# Mutations in an antibody Fv modelled against the cold shock protein CspA

An arginine on a strand of CspA, a cold shock protein from Rhodobacterales, lay between the heavy and light chains of the starting antibody Fv. Around it, the site presented aromatic side chains, charged loops and a short helix. All structures and binding outcomes described here came from computation, and none was measured.

Target sequence: MPSGTVKWFNTTKGYGFIEPDEGGKDVFVHISQVERSGLTGLSDNMKVGYELTEGRDGRQMAGDIRPL

Starting Fv: VH: EVQLLESGGGLVQPGGSLRLSCAASGFTVISYAMSWVRQAPGKGLEWVSAISVGGGRTYYADSVKGRFTISRDNSKNTLYLQMNSLRAEDTAVYYCAKTEIFIDYWGQGTLVTVSS VL: DIQMTQSPSSLSASVGDRVTITCRASQSIHELLNWYQQKPGKAPKLLIYAADDLESGVPSRFSGSGSGTDFTLTISSLQPEDFATYYCQQDYGDYGVTFGQGTKVEIK

Backbone model:
Amino acid sequence: MPSGTVKWFNTTKGYGFIEPDEGGKDVFVHISQVERSGLTGLSDNMKVGYELTEGRDGRQMAGDIRPL
Amino acid sequence: EVQLLESGGGLVQPGGSLRLSCAASGFTVISYAMSWVRQAPGKGLEWVSAISVGGGRTYYADSVKGRFTISRDNSKNTLYLQMNSLRAEDTAVYYCAKTEIFIDYWGQGTLVTVSS
Amino acid sequence: DIQMTQSPSSLSASVGDRVTITCRASQSIHELLNWYQQKPGKAPKLLIYAADDLESGVPSRFSGSGSGTDFTLTISSLQPEDFATYYCQQDYGDYGVTFGQGTKVEIK
Repeated sequence: MPSGTVKWFNTTKGYGFIEPDEGGKDVFVHISQVERSGLTGLSDNMKVGYELTEGRDGRQMAGDIRPL
Repeated sequence: EVQLLESGGGLVQPGGSLRLSCAASGFTVISYAMSWVRQAPGKGLEWVSAISVGGGRTYYADSVKGRFTISRDNSKNTLYLQMNSLRAEDTAVYYCAKTEIFIDYWGQGTLVTVSS
Repeated sequence: DIQMTQSPSSLSASVGDRVTITCRASQSIHELLNWYQQKPGKAPKLLIYAADDLESGVPSRFSGSGSGTDFTLTISSLQPEDFATYYCQQDYGDYGVTFGQGTKVEIK
């Protein structure tokens, strides 16, 4: 399943990005998905597993985020 | 250069139908979330509908659900909004919009007037 | 649903004035708030995203601040081209589909 490294995440801003292990564009991480994953935030350079999901506006983002 | 060009607006009677088009250039519509946002004369902005990256899922405001259908034609790089069972309160300028992380480009809009 | 309340609904100002527009969310939205400018007969234009980040090409006289529920758009020295309507938009709940009702900035 998809995995990557948190490039940066800012809890105050409410978003960040994951650099995918398989390459390609950085994956947007919205704080609502971090919260739904049972986390309070993400640390820079943290290794994570995730799934691609969508917001109501159709925007692609990481969800089901889990520390590795 | 990104451009979004809406068309298909006009005058229609209540209960009628229209199909709006949004021709895109400078990017590929399948690669981004696309949306329709409307603005009634003299009023604010109201989100209407969105279609996901790749086109697999569609989303609608409660006020239009069941009456409006968003779609895209990738070969024409064009977004559509099919509007059925139109009501007077649907009268507005309709904008298409592109979202990368946030809505970053809007078209110029096309006016839909629903009036007897 | 998250409600966005802008104030004032309109204001009159002169070229060179400092203009402040506020936006209040009904619950915390972190800094997931965007500001748009709309001139009559034109499409909205993104000015500021994520509360305080300036979009490319937007003049530095525009700035944003705030976090949580209370947000401010500031124009430090109003220019003739800044007479427009300004909208905030929350990007936290219901996936960023709620706009404020707008603030019209007019010539005094």

Numbering is sequential along each chain, not by an antibody scheme. Contact partners without a heavy-chain or light-chain label belong to the target.

## Light-chain H30R

Light-chain H30R rendered the Fv less potent at binding, as predicted against the starting design. Like histidine, the CDR-L1 arginine hydrogen-bonded to the T11 backbone and rested against I31, and it added a salt bridge to E35. These contacts did not explain the loss.

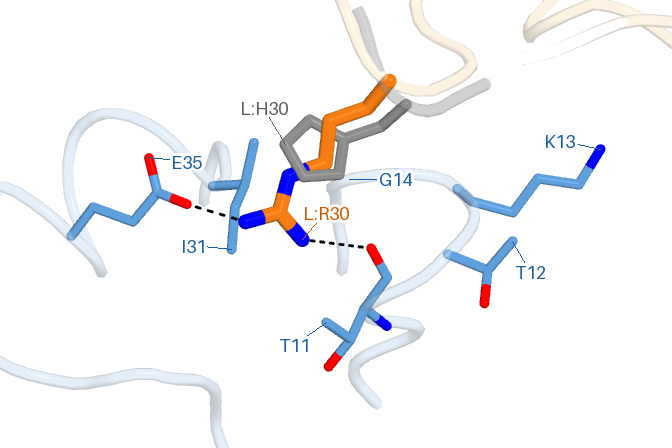
Light-chain H30R near target T11, I31 and E35, with the old side chain gray, the new one orange and target residues blue. Each close-up shows one of several predicted models, with close polar atoms joined by dashes; a bond that most other predictions lack is treated as absent in the text.

## Light-chain E31M

The light-chain E31M variant's affinity was estimated to be higher than that of the starting design. This CDR-L1 residue gave up a salt bridge to K13, kept its packing on T12 and K13, and extended its backbone hydrogen bonding from T12 to both. A flexible, nonpolar side chain may have fitted this loop better, while light-chain D52 and D53 remained available to pair with the lysine. The mutation was carried forward.

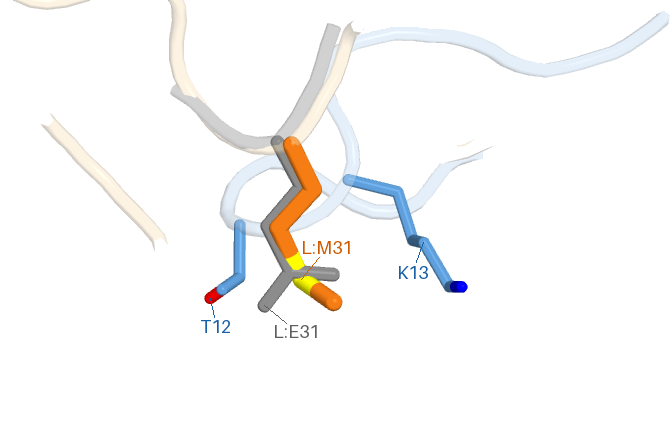
Light-chain E31M beside target T12 and K13.

## Heavy-chain S52R/Y59E and light-chain D94E/Y95N

Heavy-chain S52R/Y59E with light-chain D94E/Y95N showed a large loss in computed affinity relative to the best design so far. In CDR-H2, the arginine formed a salt bridge to E54, and the glutamate formed one to R56 but lacked the tyrosine's hydrogen bond to E54. In CDR-L3, the glutamate kept a salt bridge to R36 but lost backbone bonding to R56, which the asparagine only grazed. No single mutation could be blamed.

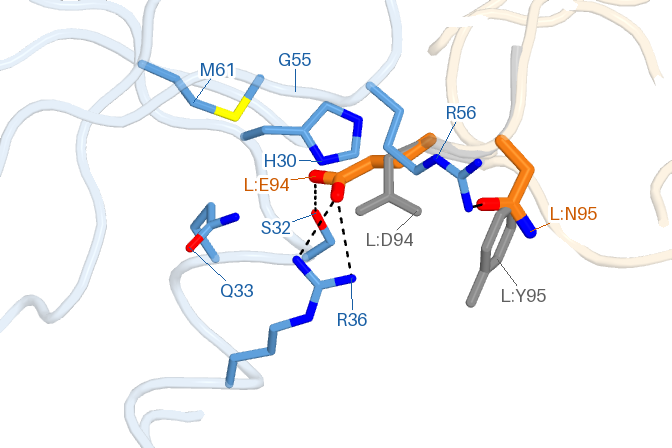
Light-chain D94E/Y95N near target S32, R36 and R56.

## Heavy-chain A33G

Heavy-chain A33G made for a worse predicted binder. The CDR-H1 alanine had packed against G58 and R59, whereas glycine scarcely reached G58. In this background, the methyl group probably filled a small space.

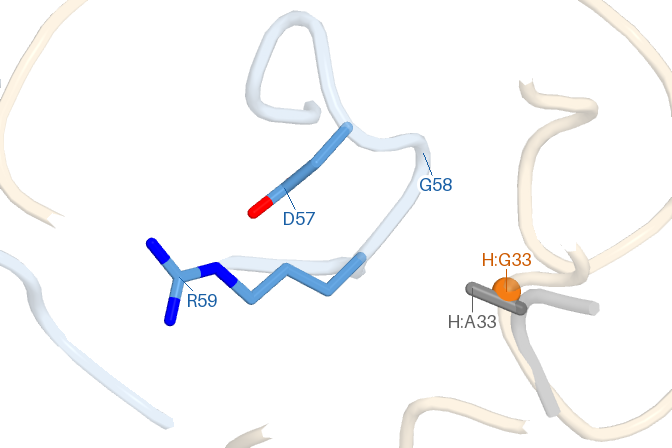
Heavy-chain A33G near target D57, G58 and R59.

## Heavy-chain E100W

Heavy-chain E100W was predicted to render the Fv less potent at binding. The CDR-H3 glutamate had only brushed R59, while tryptophan lay against F17 and K25, and CDR-L3 gained contacts with R56 and D57. The added contacts left the decline unexplained.

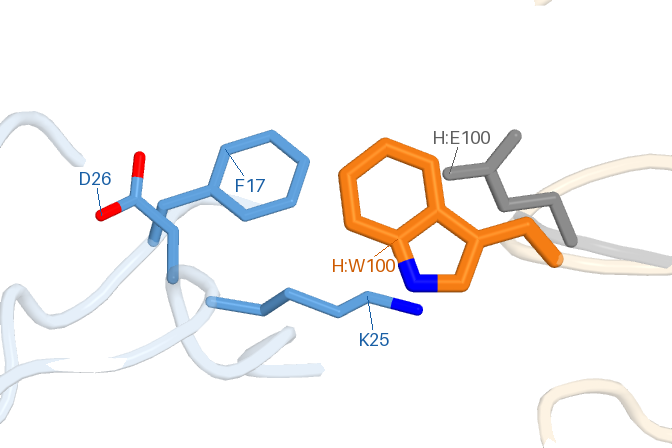
Heavy-chain E100W near target F17, K25 and D26.

## Light-chain M31Y

The light-chain M31Y variant's affinity was estimated to be far lower than that of the best design so far. Methionine had lain along T12 and K13, but tyrosine yielded no reliable model of the complex. A rigid ring may have prevented the two backbones from approaching closely.

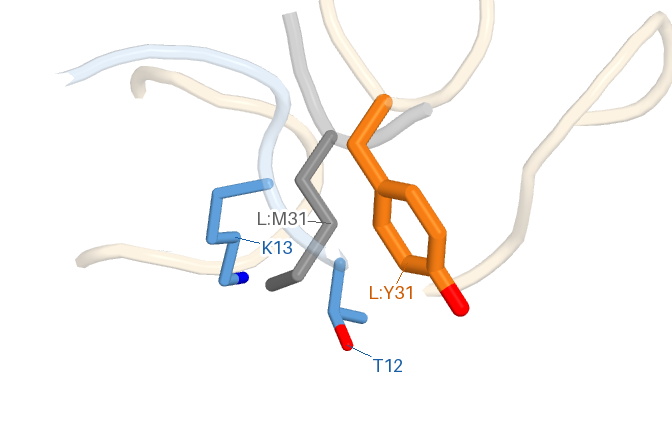
Light-chain M31Y with target T12 and K13.

## Heavy-chain T99S

Heavy-chain T99S showed a loss in computed affinity. The CDR-H3 threonine had packed on R59, and serine made no consistent target contact. Threonine's extra methyl group presumably supported the arginine side chain.

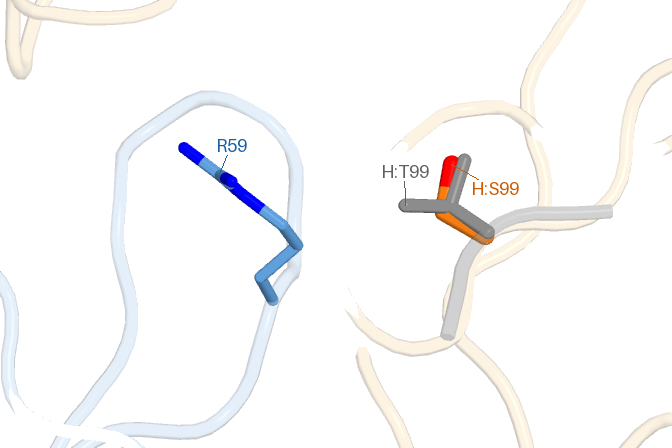
Heavy-chain T99S near target R59.

## Heavy-chain S52Y

Heavy-chain S52Y made for a much worse predicted binder. Tyrosine retained the CDR-H2 serine's packing on E54 and G58 and reached R56, but lost the hydrogen bond to E54. Arginine here had also been part of a poor design, suggesting limited room beside G58.

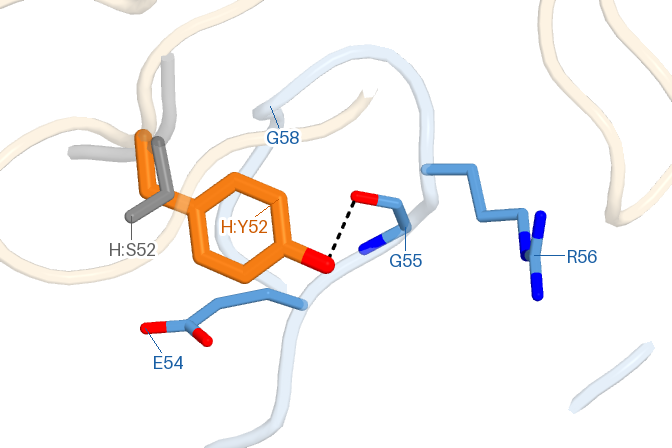
Heavy-chain S52Y near target E54, R56 and G58.

## Heavy-chain I101M

Heavy-chain I101M rendered the Fv less potent in the predictions. Methionine preserved this CDR-H3 position's packing on F17 and F28 and its backbone hydrogen bond to R59, but heavy-chain F102 lost contact with Y15. The branched isoleucine may have held the loop more firmly against the aromatic surface.

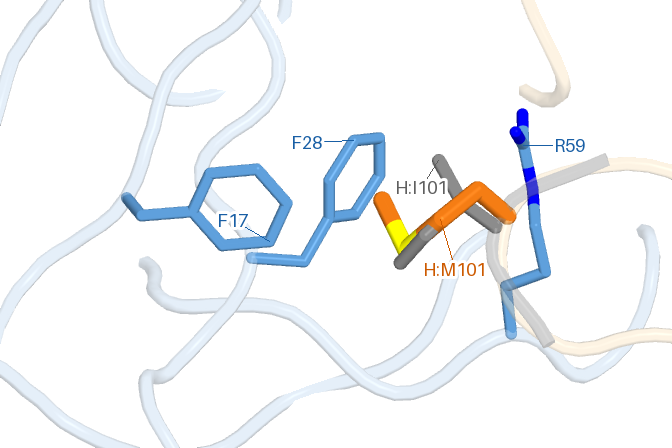
Heavy-chain I101M against target F17, F28 and R59.

## Light-chain D94G

The light-chain D94G variant's affinity was estimated to be lower than that of the best design so far. Glycine kept a backbone hydrogen bond to R56 but could not replace the aspartate's salt bridge to R36. Losing that charge pair, or loosening CDR-L3, could have accounted for the drop.

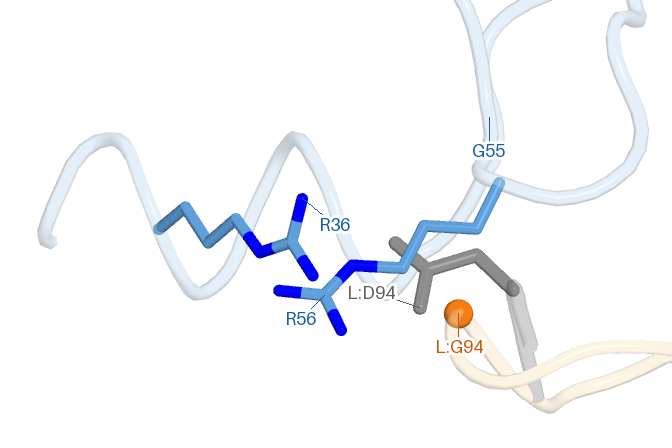
Light-chain D94G near target R36, G55 and R56.

## Heavy-chain E100D

Heavy-chain E100D showed essentially no change in computed affinity and was not retained. Both acids made only glancing contact with R59, so shortening the side chain apparently cost little.

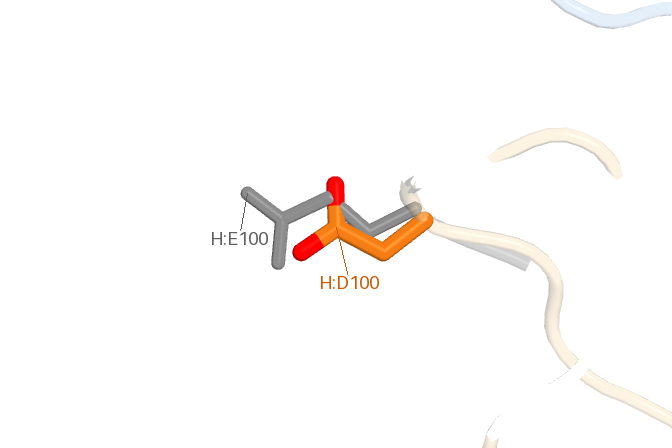
Heavy-chain E100D, with no target residue close enough to be drawn.

## Heavy-chain I101Q

Heavy-chain I101Q made for a worse predicted binder. The contacts with F17, F28 and R59 persisted, but a polar amide probably suited the two phenylalanine rings less well. Like methionine, glutamine also lacked isoleucine's compact, branched shape.

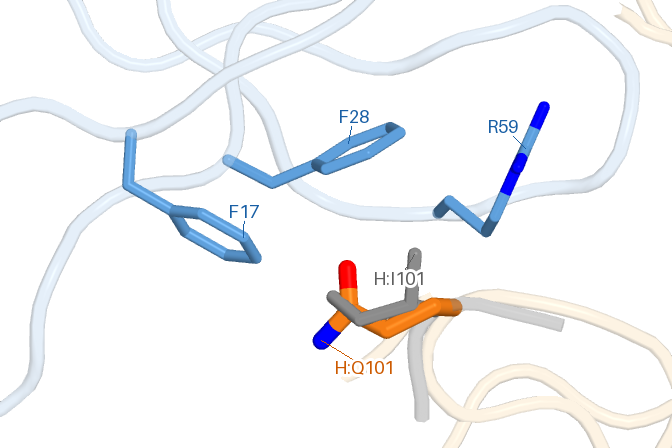
Heavy-chain I101Q against target F17, F28 and R59.

## Light-chain D53R

Light-chain D53R was predicted to render the Fv far less potent at binding. The CDR-L2 aspartate had formed a salt bridge to K13, and with arginine the complex could not be modelled with confidence. Removing the lysine's partner and introducing a like charge was a plausible cause.

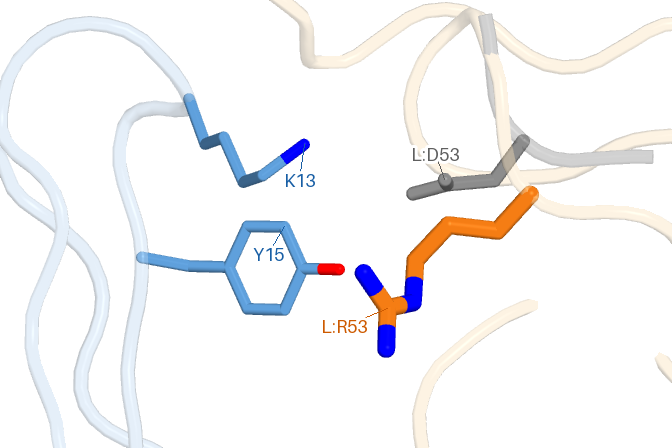
Light-chain D53R with target K13 and Y15.

## Heavy-chain A33R/S52L/T99D and light-chain D91W

Affinity with heavy-chain A33R/S52L/T99D and light-chain D91W was estimated to be lower than that of the best design so far. The arginine paired with D57, the leucine lost contact with E54, and the aspartate no longer packed on R59. In CDR-L3, tryptophan reached Y15 and F28 and removed a like charge near D57, but sacrificed the salt bridge to R59. Heavy-chain F102 also left Y15. Reduced support for R59 may have contributed, although the effects could not be separated.

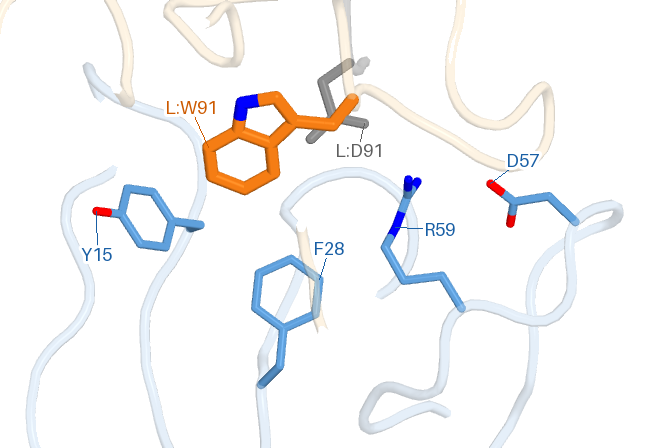
Light-chain D91W among target Y15, F28, D57 and R59.

## Heavy-chain R57E/Y59V and light-chain H30R/D53M

Heavy-chain R57E/Y59V with light-chain H30R/D53M showed a large loss in computed affinity. No dependable binding pose emerged. The original heavy-chain residues had both contacted E54, and the light-chain aspartate had paired with K13. Placing an acid near E54 and removing these partners probably hurt, but only light-chain H30R had been examined alone, with a smaller predicted loss.

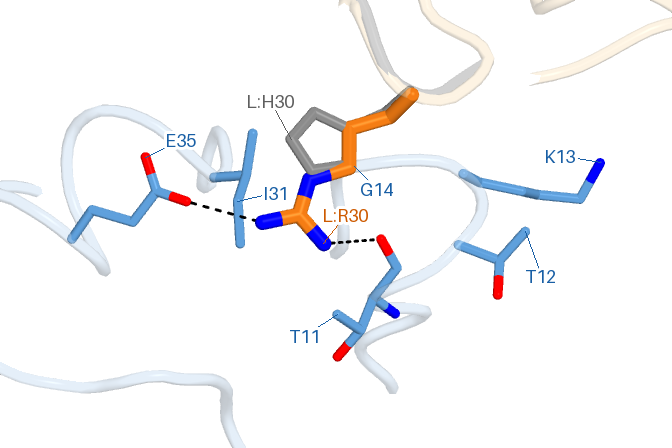
Light-chain H30R with target T11, G14, I31 and E35.

## Heavy-chain F102W

Heavy-chain F102W made for a better predicted binder. Both aromatic residues packed on Y15 from CDR-H3, and the broader indole may have covered the tyrosine more fully. The mutation was carried forward alongside light-chain E31M.

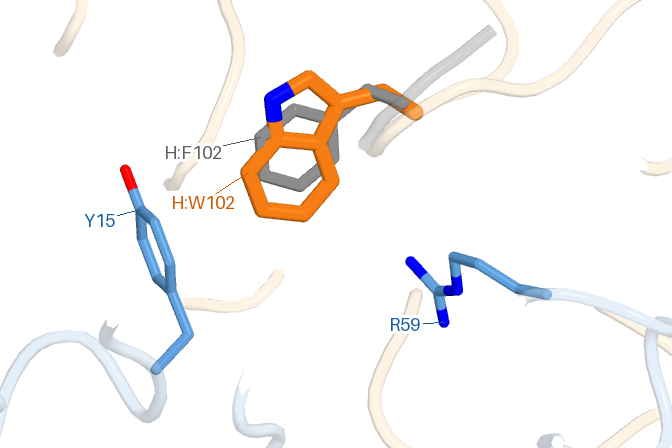
Heavy-chain F102W near target Y15 and R59.

## Light-chain Y95D

Light-chain Y95D rendered the Fv neither more nor less potent in the predictions and was not retained. Tyrosine had packed on and hydrogen-bonded to R56, whereas aspartate hardly contacted it. Those interactions appeared dispensable, or were offset by longer-range attraction to the arginine.

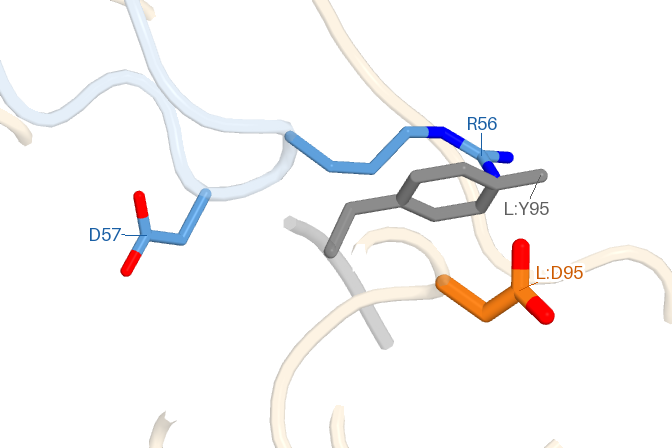
Light-chain Y95D near target R56 and D57.

## Heavy-chain A33G/S52A/E100T and light-chain Y95D

Affinity with heavy-chain A33G/S52A/E100T and light-chain Y95D was estimated to be higher than that of the best design so far. Alanine packed on E54 as well as G58, and heavy-chain V53 gained contact with R59. The glycine, threonine and aspartate touched the target only lightly, and a salt bridge that heavy-chain E100 had made to K25 in the preceding best design was lost.

Smaller side chains may together have let the Fv settle differently around the E54–R59 segment. No single mutation could be credited: in earlier predictions, heavy-chain A33G alone had been unfavorable and light-chain Y95D neutral. All four were retained.

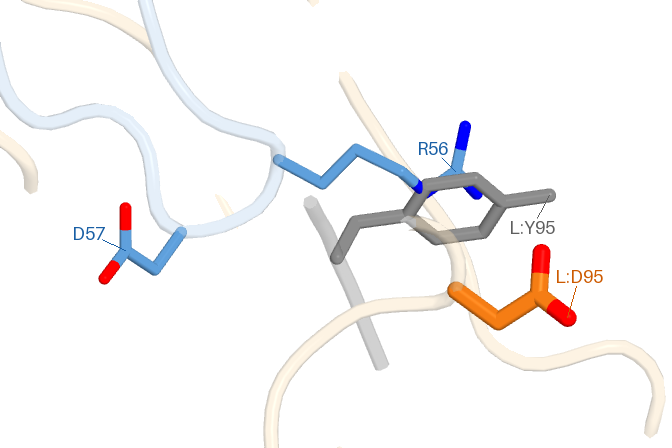
Light-chain Y95D, one of the combined mutations, near target R56 and D57.

## The final design

The best design overall carried heavy-chain A33G/S52A/E100T/F102W and light-chain E31M/Y95D. Its interface was modelled with confidence, and its predicted binding was far better than that of the starting Fv.

Final Fv: VH: EVQLLESGGGLVQPGGSLRLSCAASGFTVISYGMSWVRQAPGKGLEWVSAIAVGGGRTYYADSVKGRFTISRDNSKNTLYLQMNSLRAEDTAVYYCAKTTIWIDYWGQGTLVTVSS VL: DIQMTQSPSSLSASVGDRVTITCRASQSIHMLLNWYQQKPGKAPKLLIYAADDLESGVPSRFSGSGSGTDFTLTISSLQPEDFATYYCQQDYGDDGVTFGQGTKVEIK

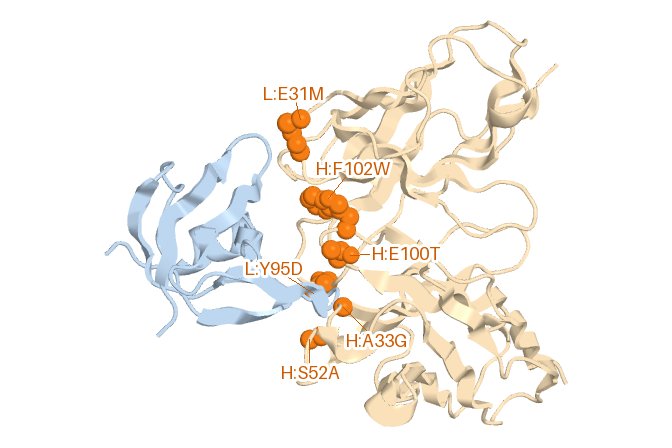
The final complex, with the target pale blue, the Fv pale orange and side chains differing from the start shown as orange spheres.

## What the target asked of a binder

On the aromatic face, the predictions favored branched, hydrophobic heavy-chain I101 against F17 and F28, and broad, aromatic heavy-chain W102 against Y15. Target R59 was held by heavy-chain T99 packing, a heavy-chain I101 backbone hydrogen bond and a salt bridge from light-chain D91.

At the T11–K13 loop, they favored histidine at light-chain 30, flexible methionine at light-chain 31 and an acid at light-chain 53, which shared K13 with light-chain D52. Along E54–G58, they favored a small residue at heavy-chain 52, with heavy-chain R57 and Y59 engaging E54, and aspartate over glycine at light-chain 94.

The predictions disfavored bulk at heavy-chain 52 and 100, tyrosine at light-chain 31 and positive charge facing K13. Additional salt bridges and contacts did not by themselves ensure higher computed affinity.